# Minibinder variants against a Kytococcus acyl dehydratase

The target was an acyl dehydratase from Kytococcus. Its binding site combined a largely hydrophobic helical surface, an exposed strand edge and the neighboring loops.

Target sequence: MTPQDTPAASPGTLAERVSGRRWTLSDPYQVARPAIRDFARAVGATHPLHHHVESAVAAGYGDLVAPPTFVVKVTQAADFLMLADPDLGIRLQNVVHGAQAFTHERPVVAGDELTATTEVTSAKMVGTTCMLSLSTQVRDAADELVATGTSTLVIATTPEPAPEGAGSAPDAAPAAGKDA

Starting binder, 73 residues: MPELIPGLPRNFRAPAWETRVLQFYFLAYLAALARGEDPEEVADTDPDAWDRIVRAAAERPLEGLSFEIRYVD

Here is the predicted structure of the unmutated complex.
Amino acid sequence: MTPQDTPAASPGTLAERVSGRRWTLSDPYQVARPAIRDFARAVGATHPLHHHVESAVAAGYGDLVAPPTFVVKVTQAADFLMLADPDLGIRLQNVVHGAQAFTHERPVVAGDELTATTEVTSAKMVGTTCMLSLSTQVRDAADELVATGTSTLVIATTPEPAPEGAGSAPDAAPAAGKDA
Amino acid sequence: MPELIPGLPRNFRAPAWETRVLQFYFLAYLAALARGEDPEEVADTDPDAWDRIVRAAAERPLEGLSFEIRYVD
């Protein structure tokens, strides 16, 4: 087993390394009726709009309406592209999810094809802990904004040994043996 | 218009149960990645995934997370 537990490839704090970066889902998420119904049941959303196509159509929607938190399936997938990025060296056991918000331009409905792009809007080091704010734009197949998710994450980091190898560093051995 | 979806105002905080379920959904994502699995595939294609998340949320209280929802006018 060779897990991808490589420390950050770039020097600097996590806050410095995330600047100007974006992460975009490579495949659109297909919003399906069963996914909406299963999610609604799991979170206790009982409104007929989430369960009965006839009710949704009668109310003027094209298909089942997703609960307002359903977009988390898409925004979280994009946010985790950032968390898993090897350039950042984030240890997943060190990640705490603080707060989540969604702003919807319109409700999500079955049949939507959604993609998402995450960017970091604020990054601040407090000691070795990084406080991140993420903004994740969710767009449909017509490239129209459907929703925006914002997240706060608290990430404990390990100071990167410098130097780590060739280039600007004379000593690579202790960094490799002490990374944690 | 105070409600876009009947019973859901345009600006609200998700109920406590929903918030807790979604906290465990985040943890399930972390756990899948730590095991080298595709968390999207596990969460969407495993019919038991939501049942496990709901069971965890019912058995284990979590603190500190809030979910805020807004629909733009």

The binder's first helix lay across target residues V43, T69 and F80, its second strand paired with target Q100 through H104, and its N-terminal loop reached target H47 and P107. All structures and binding effects described here were computed estimates, untested by experiment. Each mutant was compared with its parent, the best design up to that point.

## The first helix

Y to L at position 29 gave a predicted gain in binding and was carried forward. The tyrosine had touched target Q76, A77 and F80, whereas leucine kept only Q76 and F80. Binder P39 also came against target F80, so the smaller side chain may have let its neighbors settle differently around that ring.

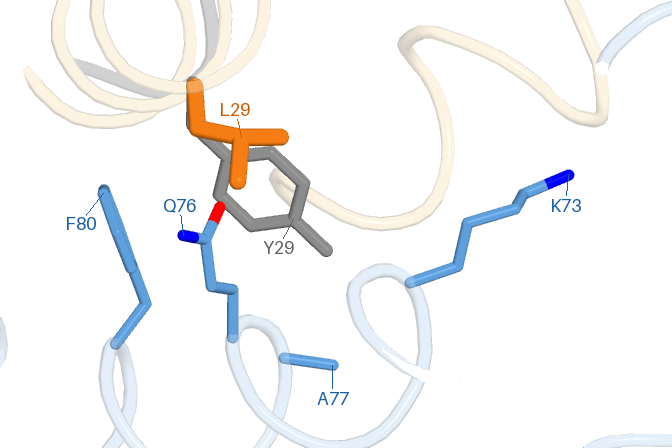
Y to L at position 29 beside target K73, Q76, A77 and F80, with the old side chain gray, the new one orange and target residues blue. Here and below, any dashes link polar atoms that lie close in one sampled model; only those that persist from model to model count as bonds in the text.

With E to K at position 18, the mutant was expected to be a far weaker binder and was dropped. Glutamate had rested against target V43 and T69 and hydrogen-bonded to T69. The lysine mutant could not be placed reliably on the target. A longer, positive side chain unable to accept that hydrogen bond probably suited the spot poorly.

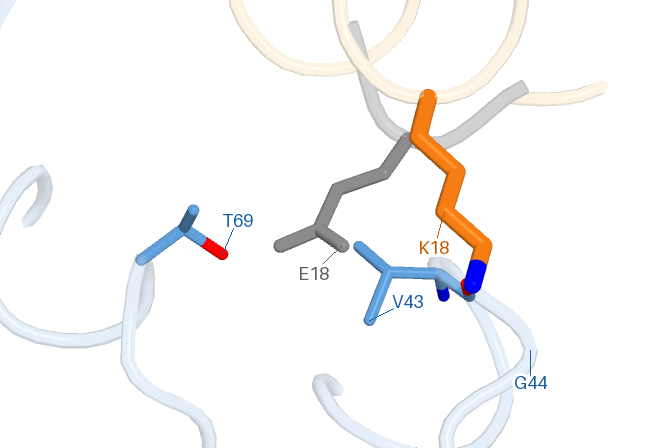
E to K at position 18, with target V43, G44 and T69.

## The N-terminal loop, paired strand and F80 patch

E to R at position 3, together with F to V at position 67, produced a predicted gain, and this mutant became the parent. Glutamate had made no steady contact, while arginine donated a hydrogen bond to the backbone of target E105. Position 67 traded target H97 for F102. The binder's placement shifted as well: its M1 met target Y61, R106 and V109, and its L4 left target H104, R106 and P107. Neither edit was tried alone, so the credit could not be divided.

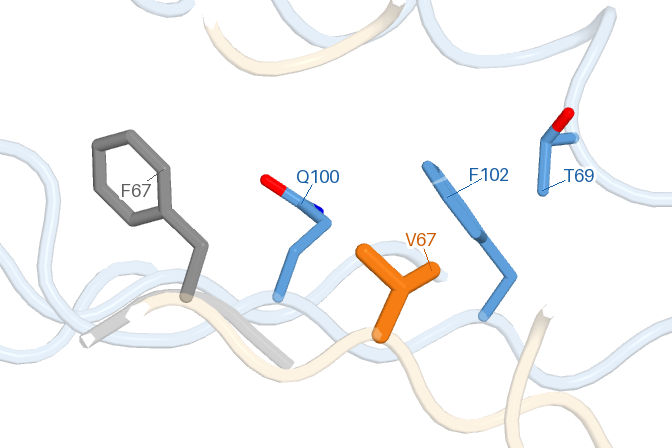
F to V at position 67 near target T69, Q100 and F102, with the old binder overlaid on the new pose.

Combining L to T at position 4 with L to Y at position 29 left predicted binding about the same, and the parent stayed. Position 4 kept its hydrogen bond to target Y61, which used the binder's backbone. Tyrosine regained target A77, while binder D44 lost its links to target Y29 and K73. Leucine's earlier advantage at position 29 was not evident in this combination.

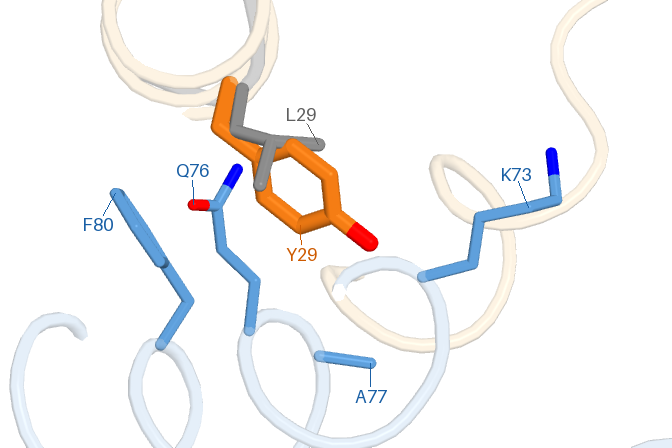
L to Y at position 29, with target K73, Q76, A77 and F80.

Y to F at position 71 made no appreciable difference to predicted binding and was not kept. The ring still lay against target P68 and H104, although it no longer reached P107. The hydroxyl therefore seemed dispensable.

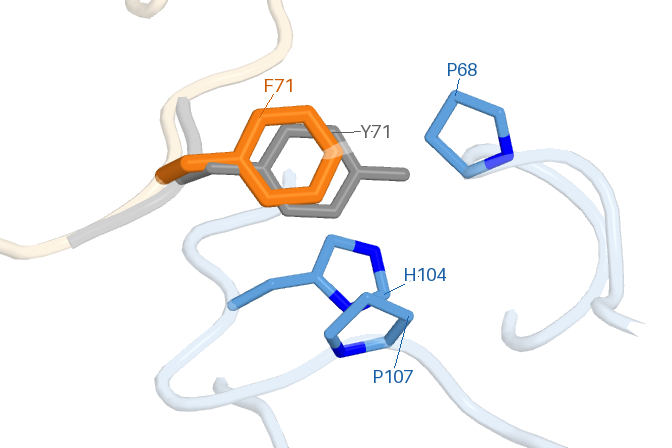
Y to F at position 71 among target P68, H104 and P107.

A mutant carrying L to Y at position 29 and L to A at position 30 was expected to bind about as well as the parent, which was retained. Tyrosine again added target A77, and alanine still touched target F80 and L92, as leucine had. This stretch of the helix appeared to tolerate some redistribution of bulk.

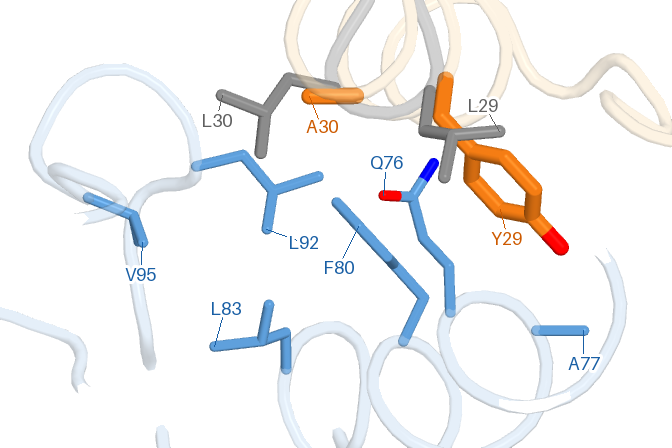
L to Y at position 29 and L to A at position 30, with target Q76, A77, F80, L83, L92 and V95.

P to N at position 2 brought a predicted loss and was discarded. Proline had nestled against target G60 and Y61, but asparagine found no steady partner. Binder M1 also lost target R106 and V109, and binder P6 lost its backbone hydrogen bond to target H47. The rigid proline ring may have held the whole terminal segment in place.

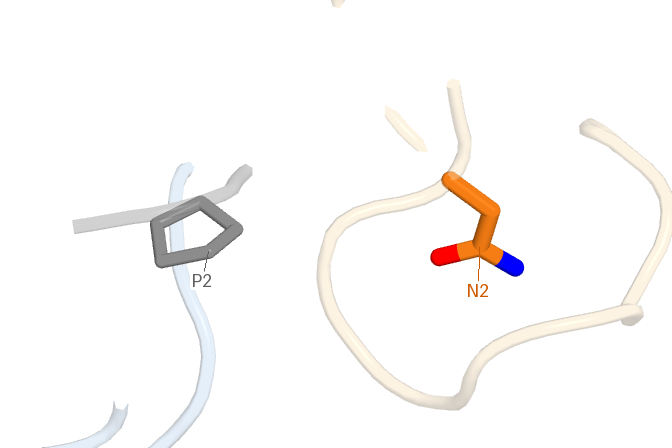
P to N at position 2, with the old binder overlaid on the new pose.

## The helix face from target A42 to L92

Pairing W to V at position 17 with L to M at position 30 was expected to make a weaker binder, so neither edit was kept. Tryptophan had covered target V43 and hydrogen-bonded to the backbone of target A42. Valine, small and lacking a side-chain donor, did neither. Methionine preserved the contacts with target F80 and L92 and added V95. Losing the indole was the likelier cause, though the pair did not isolate it.

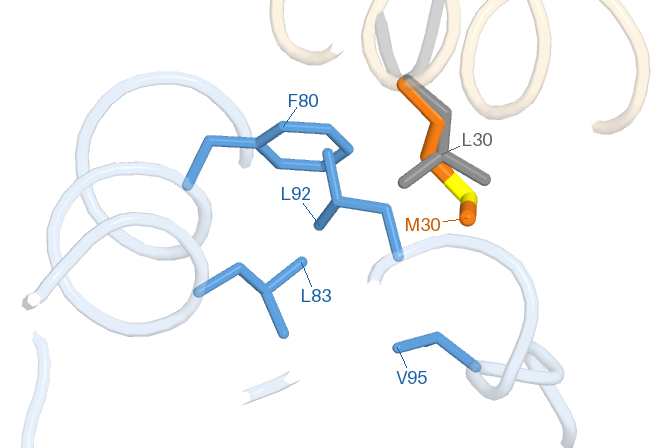
L to M at position 30 beside target F80, L83, L92 and V95.

E to Q at position 18 and L to Y at position 33 together gave a predicted loss, leaving the parent in place. Glutamine touched target V43 and T69 as glutamate had, hydrogen bond included. Tyrosine held target F80, A84 and L92 but lost L83. Either the missing charge or a bulkier, more polar ring on a hydrophobic patch could have been responsible.

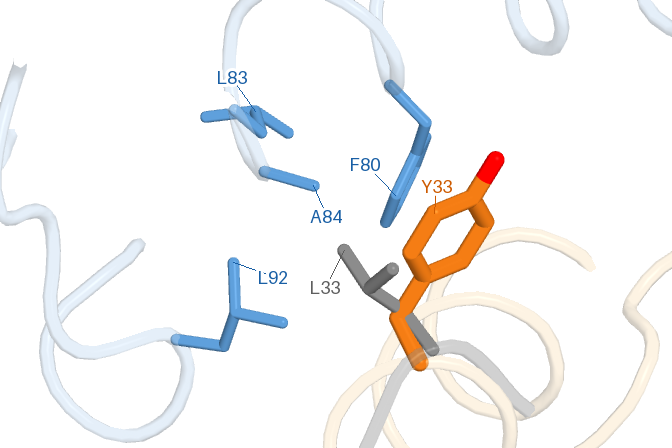
L to Y at position 33, with target F80, L83, A84 and L92.

On its own, L to A at position 30 was predicted to be neutral and was not adopted. Alanine kept target F80 but fell short of L92, suggesting that leucine's extra reach contributed little. Because this edit had also been neutral alongside tyrosine at position 29, the current parent seemed to accept either tyrosine or leucine there.

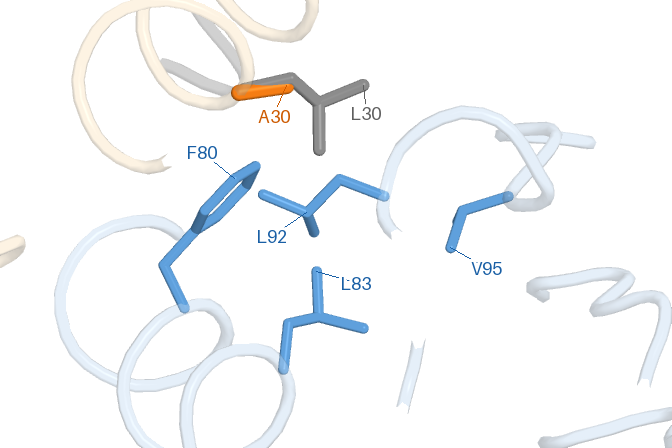
L to A at position 30 facing target F80, L83, L92 and V95.

The mutant with F to N at position 26 was expected to be a weaker binder and was set aside. Phenylalanine had sat among target F80, V95, H97 and L153, whereas asparagine touched only target Q76. A short polar amide probably could not replace the ring in this mostly hydrophobic pocket.

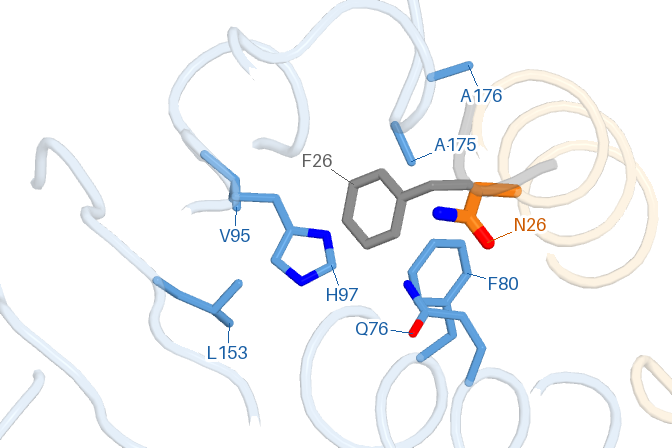
F to N at position 26, with target residues including Q76, F80, V95, H97 and L153.

## The strand edge and connecting loops

I to M at position 69 led to a predicted loss and was not carried forward. Methionine retained target P68 and T69 and even added F102, so the local contacts did not explain the result. Farther away, binder D44 lost its hydrogen bond to target Y29 and its salt bridge with target K73, but the same losses had occurred in a neutral mutant. Isoleucine's beta-branched shape, which favors strands, may have mattered more than reach.

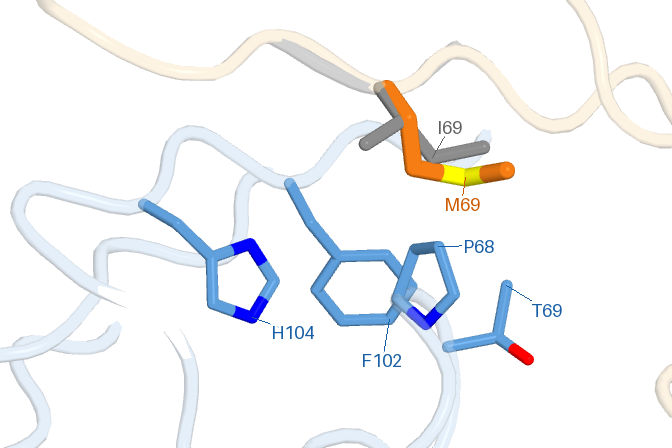
I to M at position 69 near target P68, T69, F102 and H104.

After L to F at position 65, predicted binding was essentially unchanged, and leucine stayed. The ring added target G98 and Q100 to the existing contacts with H97 and A99, while binder D44 moved off target Y29. Covering more of this strand brought no evident net benefit.

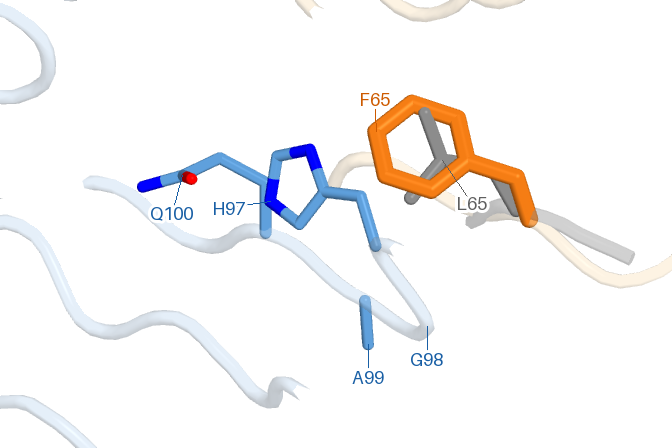
L to F at position 65 along target H97, G98, A99 and Q100.

V to N at position 42 yielded neither a predicted gain nor a loss, and the parent was retained. Valine had only grazed target K73, and asparagine leaned against target Y29 instead. This loop position seemed peripheral enough to take a polar or a nonpolar side chain.

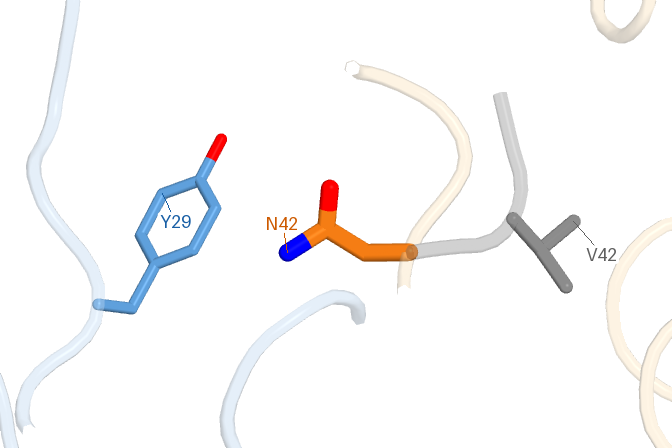
V to N at position 42 beside target Y29.

## The P68 and V43 surfaces and the outer loops

P to I at position 2, combined with I to L at position 69, caused a large predicted loss and was rejected. Position 2 exchanged target G60 for A59 while keeping Y61, and binder M1 came away from target Y61, R106 and V109. Leucine at position 69, like methionine, added target F102 to P68 and T69. The result fitted a preference for proline at position 2 and beta branching at position 69, without showing each edit's share.

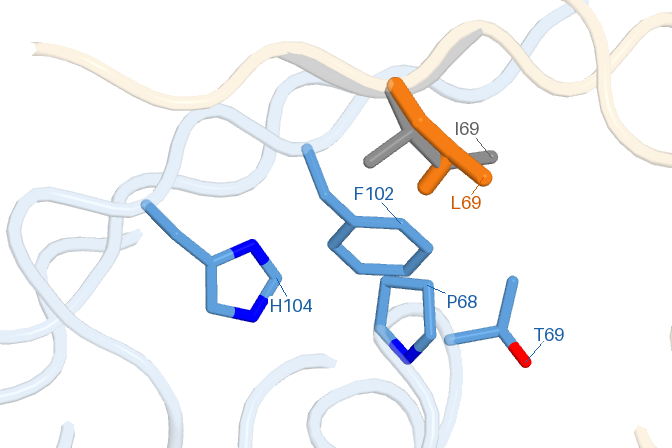
I to L at position 69, with target P68, T69, F102 and H104.

With V to M at position 21 and E to Y at position 40, the design was expected to be a much weaker binder, and both edits were dropped. Position 21 still touched target A42 and V43, and position 40 still touched target A77, so the contacts offered little explanation. Crowding by either larger side chain, or the lost negative charge, was a possible cause.

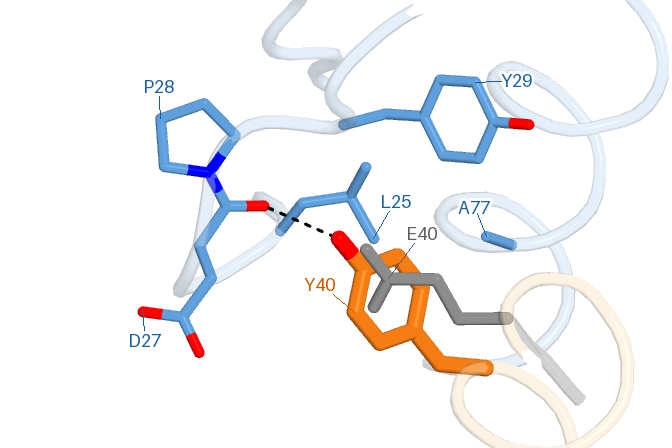
E to Y at position 40 near target L25, D27, P28, Y29 and A77.

## The whole interface

The best design carried E to R at position 3, Y to L at position 29 and F to V at position 67. It was expected to be a far stronger binder than the starting design, and its interface was modeled with confidence.

Final sequence: MPRLIPGLPRNFRAPAWETRVLQFYFLALLAALARGEDPEEVADTDPDAWDRIVRAAAERPLEGLSVEIRYVD

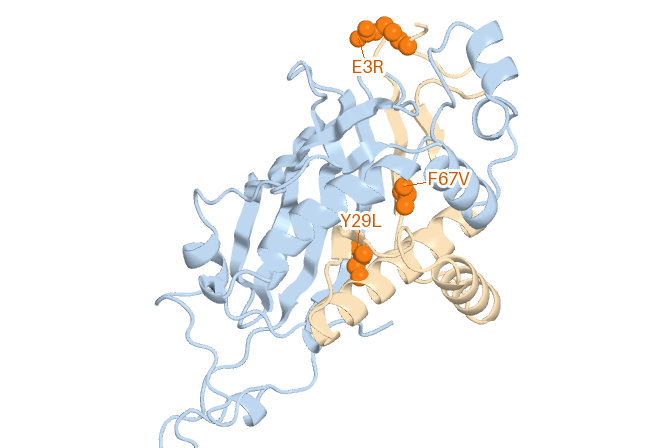
The final complex, with the target pale blue, the binder pale orange and side chains that differ from the start as orange spheres.

Along the binder's first helix, the predictions favored glutamate at position 18 against target T69 and a large hydrophobic ring at position 26 in the pocket beside target F80. Paired edits suggested, less firmly, keeping tryptophan at 17, a compact valine at 21, leucine at 33 and glutamate at loop position 40. Leucine at 29 was preferred only in the starting background.

Binder residues 66 to 72 held the target's strand edge through backbone hydrogen bonds, with beta-branched isoleucine favored at 69. At the N-terminus, the predictions favored proline at 2 against target Y61, and arginine at 3 in combination with valine at 67. Binder positions 30, 42, 65 and 71 tolerated the single edits tried without a predicted gain. The changes to avoid were lysine at 18, a small polar residue at 26, replacement of the proline at 2, and methionine or leucine at 69, even though those two touched more of the target.